# Side-chain swaps in a minibinder for mouse Resistin-like alpha

The target is mouse Resistin-like alpha: DETIEIIVENKVKELLANPANYPSTVTKTLSCTSVKTMNRWASCPAGMTATGCACGFACGSWEIQSGDTCNCLCLLVDWTTARCCQLS

The starting minibinder is: SPPIRRYEFLFTAEDEGGNIIYITILLEIQGKNALITITVKEGDLTLFTEEVVRRFESYEDVADVILRDAKRLLRARAN

This is the structural model for those sequences.
Amino acid sequence: DETIEIIVENKVKELLANPANYPSTVTKTLSCTSVKTMNRWASCPAGMTATGCACGFACGSWEIQSGDTCNCLCLLVDWTTARCCQLS
Amino acid sequence: SPPIRRYEFLFTAEDEGGNIIYITILLEIQGKNALITITVKEGDLTLFTEEVVRRFESYEDVADVILRDAKRLLRARAN
Repeated sequence: DETIEIIVENKVKELLANPANYPSTVTKTLSCTSVKTMNRWASCPAGMTATGCACGFACGSWEIQSGDTCNCLCLLVDWTTARCCQLS
Repeated sequence: SPPIRRYEFLFTAEDEGGNIIYITILLEIQGKNALITITVKEGDLTLFTEEVVRRFESYEDVADVILRDAKRLLRARAN
């Protein structure tokens, strides 16, 4: 009887010492927000990636710098919106 | 009739996502028969409760069943 307690305790502790035996149930989700400025530049908050840009004055020319910053490239641009996302 | 011996075990673990897992094992032994009840909880939610009856020759046999079934239930959480 004493030995069953020790055997079970040791075996289960060994099982739980390896996290592969209880994998996380956490599902990563994509969380997104938009950042708008009233000029040609819009930057995402730290830790987020720009996934796309929108530009005013019907500007369809833009680029993403450093992975987090929208730059609207047209001569006249009155606003820029960055779509920013992260996995969480 | 042979006496019934009862054992209760409580274990906790934290997975990589920060979820706290509780494992309760109730073991009732009478002669060479074991009734094994394993309950797995996450927070206040009971995920699984399983009962199995096994005839055994050694205490290692009982512990091996417990280990096998606990592992299966813990991995089933993720699927």

All structures and binding outcomes here are computed predictions, with no measurements behind them.

1. What does A13P+L67A do? The binder's loop residue A13 rests on target L16 and Y22, and its helix residue L67 on target K11 and L15. Result: a predicted gain, making this variant the baseline for further swaps. P13 keeps both partners and A67 only K11, while binder E16 picks up target P19 and binder A63 picks up target V8. Proline may steady the loop, or alanine may let the helix settle closer.

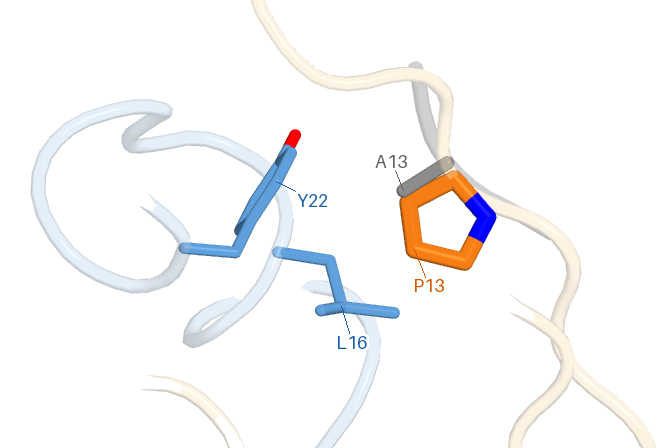
A13P with target L16 and Y22, showing the old side chain in gray, the new in orange and target residues in blue. In every panel, a dashed line is a polar contact in that particular model; the text counts only contacts that most of the models share.

2. How about P13Q+Y59L? P13 lies against target L16 and Y22, and Y59, in the helix, against target I4 and I7. Result: the pair is expected to hurt badly, so the baseline stays. No reliable binding pose emerges, perhaps because the loop loosens or leucine covers less surface than tyrosine.

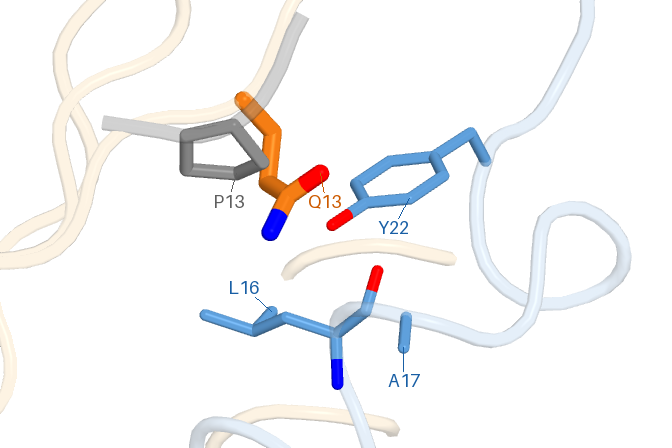
P13Q with target L16, A17 and Y22, the baseline overlaid on the variant's pose.

3. What happens with R5N+D64Y? R5, on the first strand, has no steady target partner, while helix residue D64 forms a salt bridge with target K11. Result: the predicted effect is slightly positive, and both swaps carry forward. N5 also lacks a steady partner and Y64 only grazes K11. The salt bridge seems dispensable, but the contacts don't explain the gain.

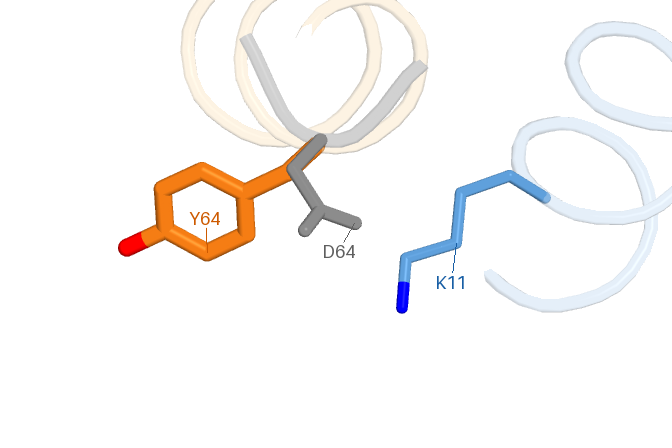
D64Y with target K11.

4. How does I66F+A67Y fare? These helix neighbors touch target V8 and K11, respectively. Result: a large predicted loss, and neither swap is kept. The binder can't be placed with confidence. Two aromatic rings may be too bulky to fit against the target's helix.

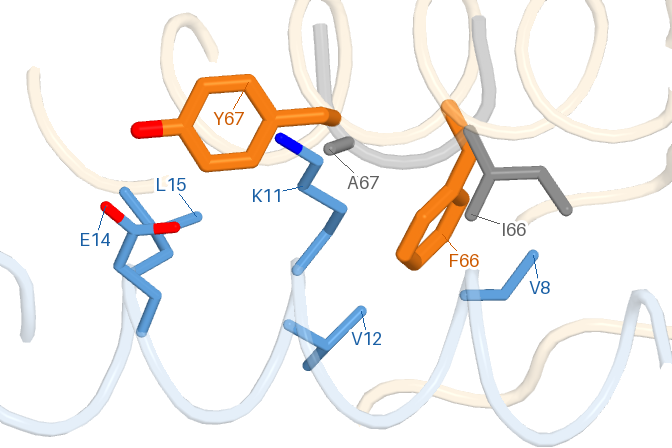
I66F+A67Y with target V8, K11, V12, E14 and L15, the baseline overlaid.

5. What about Y59I+A63Y? In the binder's helix, Y59 covers target I4 and I7, and A63 nestles among target I7, V8 and K11. Result: this is predicted to be strongly deleterious, and the baseline stands. The pose is uncertain. Tyrosine could crowd the space that alanine fills, though losing the ring at 59 may also matter.

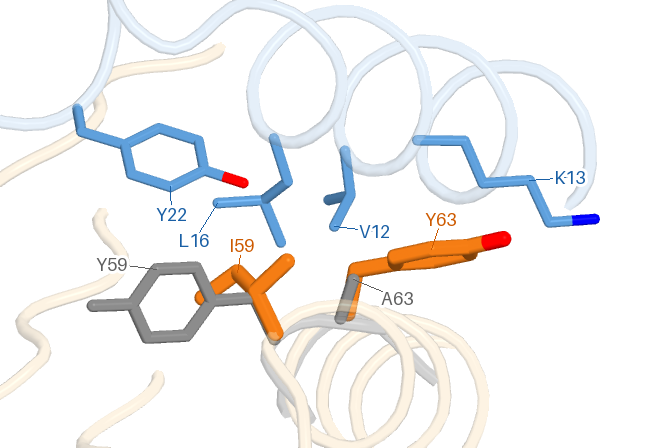
Y59I+A63Y with target V12, K13, L16 and Y22, the baseline overlaid.

6. What comes of F9Y+Y59V? F9, on the first strand, meets target E5 and V8, while Y59 meets target I4 and I7. Result: the predicted effect is sharply negative, and the variant is dropped. No dependable complex emerges. Burying a hydroxyl at 9 could be costly, and valine may be too short to replace Y59.

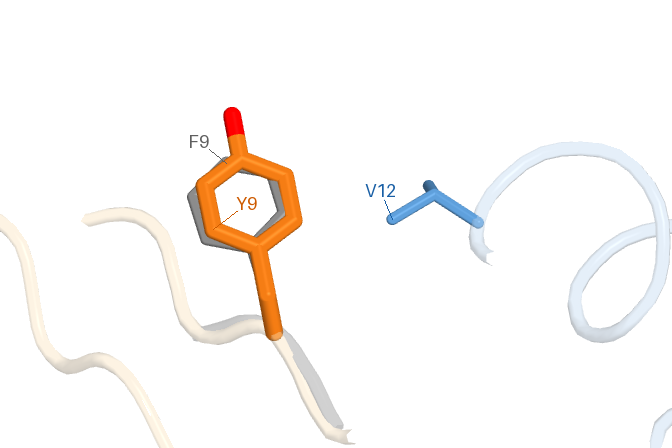
F9Y with target V12, the baseline overlaid.

7. What does G17A+I29L do? Loop residue G17 brushes target S24, and I29, on the second strand, brushes target I4. Result: the pair is predicted to be about neutral and isn't adopted. A17 and binder E16 gain backbone hydrogen bonds to S24, but E16 loses target P19, and L29 still only skims I4. These small changes may cancel out.

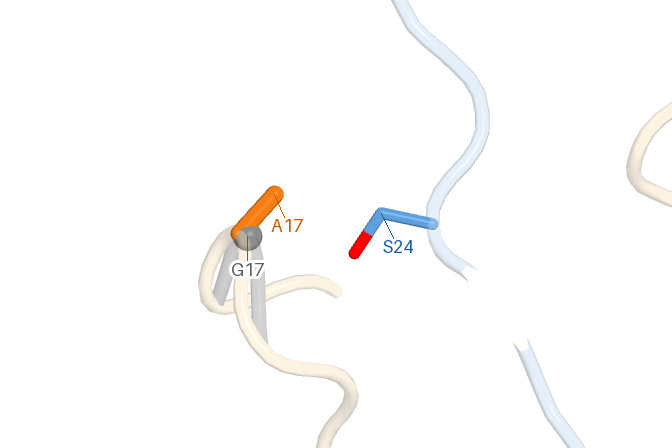
G17A with target S24.

8. How about A63D+L74Y? Along the helix, A63 touches target I7, V8 and K11, and L74 leans on target Y22. Result: these swaps are expected to hurt considerably and are left behind. The placement is unreliable. Aspartate could pair with K11, but burying its charge beside two hydrophobic residues may cost more, and tyrosine may crowd Y22.

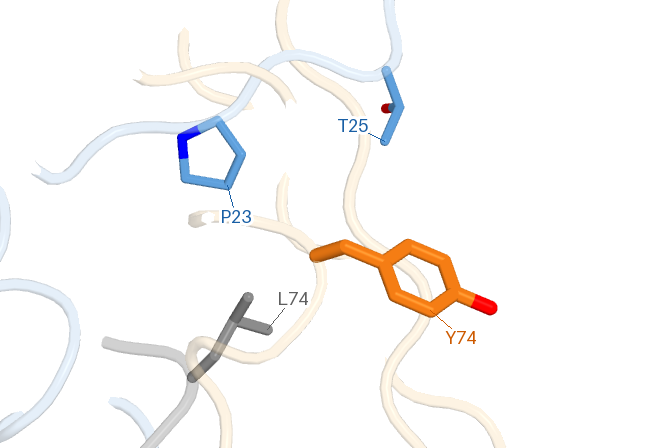
L74Y with target P23 and T25, the baseline overlaid.

9. And A63I+A67D? The two alanines, a helical turn apart, share target K11, with A63 also reaching target I7 and V8. Result: a steep predicted loss leaves the baseline in place. There is no trustworthy pose to inspect, but branched bulk at 63 or a partly buried charge at 67 could disrupt close packing.

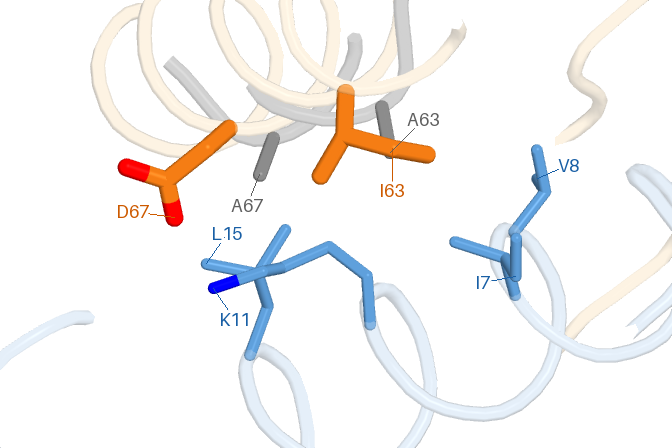
A63I+A67D with target I7, V8, K11 and L15, the baseline overlaid.

10. What follows from F11H+L27M? On the strands, F11 spans target E9, V12 and L16, and L27 touches target I4. Result: the variant is predicted to be highly deleterious and is set aside. Its binding geometry is unresolved. Histidine may be too polar for V12 and L16, although the more flexible methionine could contribute.

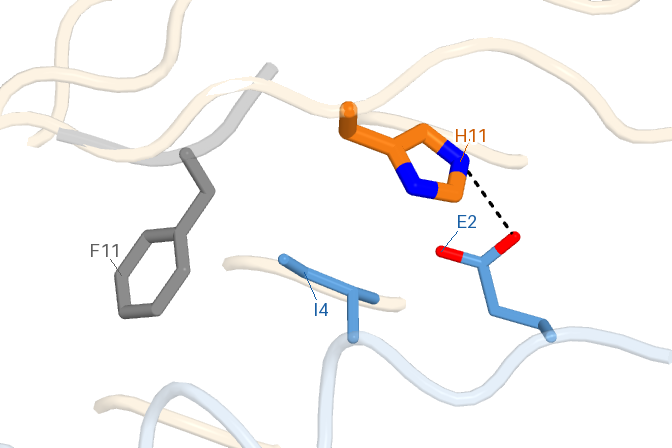
F11H with target E2 and I4, the baseline overlaid.

11. How does P13G+A78Y fare? P13 sits on target L16 and Y22, and A78, near the helix's end, on target P23. Result: the predicted effect is strongly negative, so the baseline holds. No convincing pose appears. Glycine removes a side chain and probably loosens the loop, while tyrosine may not fit beside P23.

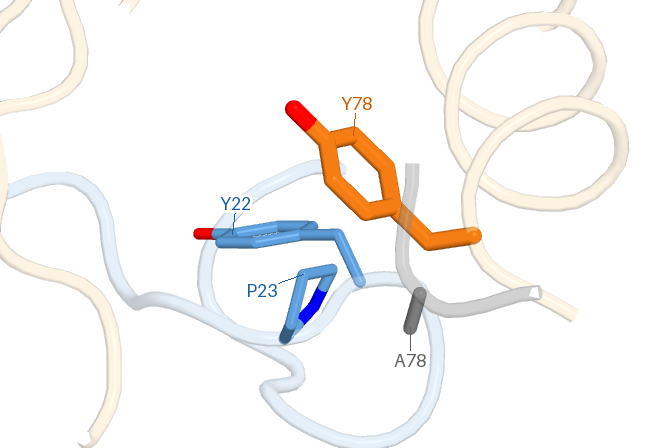
A78Y with target Y22 and P23, the baseline overlaid.

12. What about F9R+F11Y? On the first strand, F9 contacts target E5 and V8, and F11 contacts target E9, V12 and L16. Result: a large predicted loss, and both phenylalanines stay. The arrangement is uncertain. Despite the nearby glutamates, this surface may be too hydrophobic for an added charge or hydroxyl.

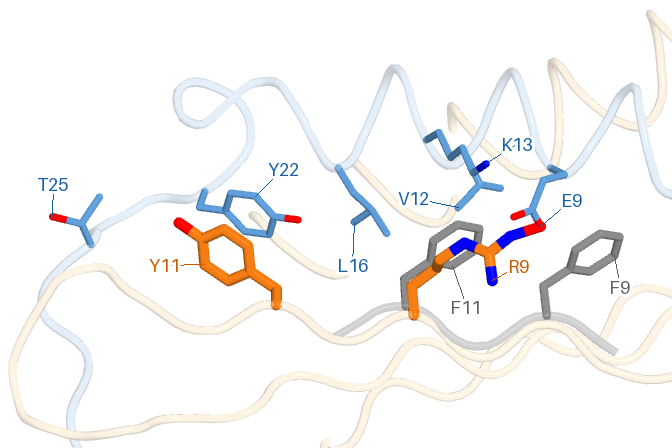
F9R+F11Y with target E9, V12, K13, L16, Y22 and T25, the baseline overlaid.

13. What happens with E60D+R75I? In the helix, E60 touches target I7 and lies near the like-charged target E2, while R75 grazes target A20, N21 and P23. Result: the pair is expected to help slightly and joins the baseline. I75 settles against N21 and P23, and D60 only brushes I7. Closer packing at 75 or less repulsion at 60 could be responsible.

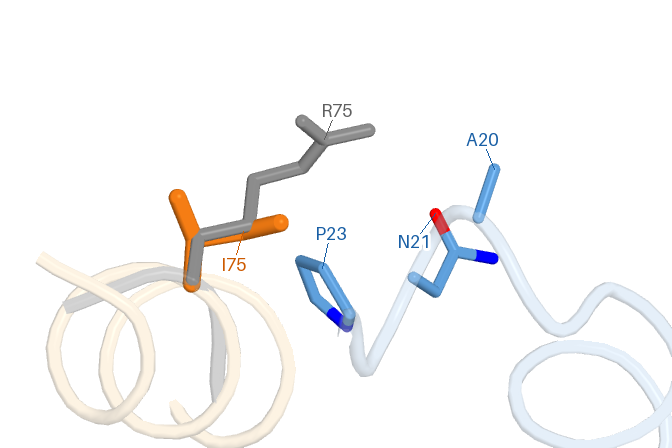
R75I with target A20, N21 and P23.

14. What does A70L+R77M do? Helix residue A70 lightly touches target L15, and R77 hydrogen-bonds to the backbone of target P23. Result: this is predicted to be markedly deleterious and isn't kept. The binder has no well-defined placement. Methionine's side chain can't donate that hydrogen bond, and leucine may crowd L15.

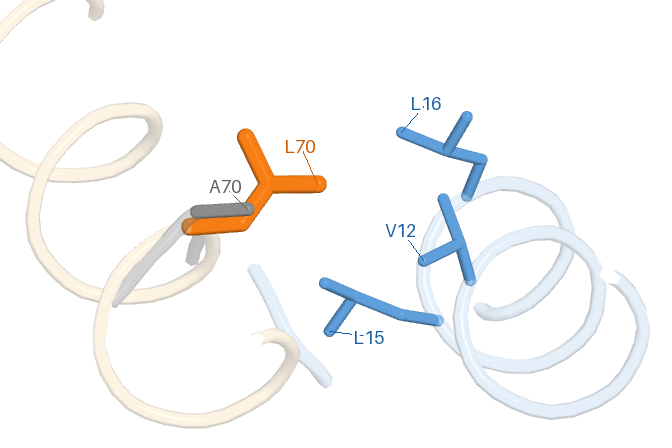
A70L with target V12, L15 and L16, the baseline overlaid.

The best design overall carries R5N+A13P+E60D+D64Y+L67A+R75I, a large predicted gain over the start, with an interface modelled at moderate confidence.

Its sequence is: SPPINRYEFLFTPEDEGGNIIYITILLEIQGKNALITITVKEGDLTLFTEEVVRRFESYDDVAYVIARDAKRLLIARAN

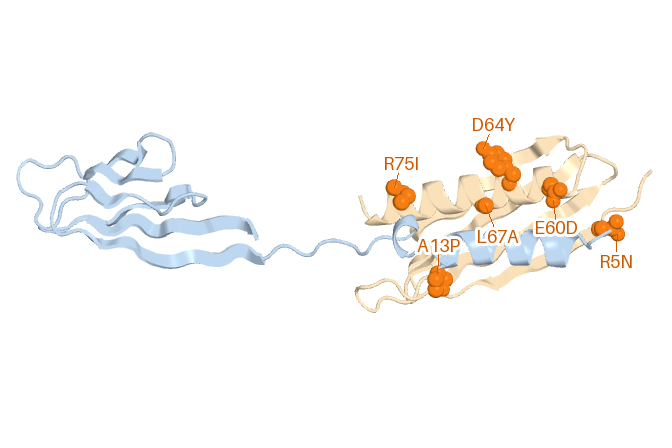
The final complex, with the target in pale blue, the binder in pale orange and side chains that differ from the start as orange spheres.

What does this target want from a binder? Every swap is tested in a pair, so preferences at single positions are inferences. The predictions favor hydrophobic cover along target I4, I7, V8, V12 and L16. The binder supplies it through aromatic Y7, F9, F11 and Y59, supported by aliphatic I23, L27, V62 and I66, with small alanines at 63, 67 and 70 facing the target's helix.

Around target N21 to S24, they favor a binder with proline at 13, aliphatic residues at 21, 74 and 75, alanine at 78, and hydrogen bonds from R77 and the loop backbone at 16 and 17. They disfavor variants that add bulk or negative charge at the small helix positions, make F9 or F11 more polar, trade P13 for glycine or glutamine, or remove the ring of Y59.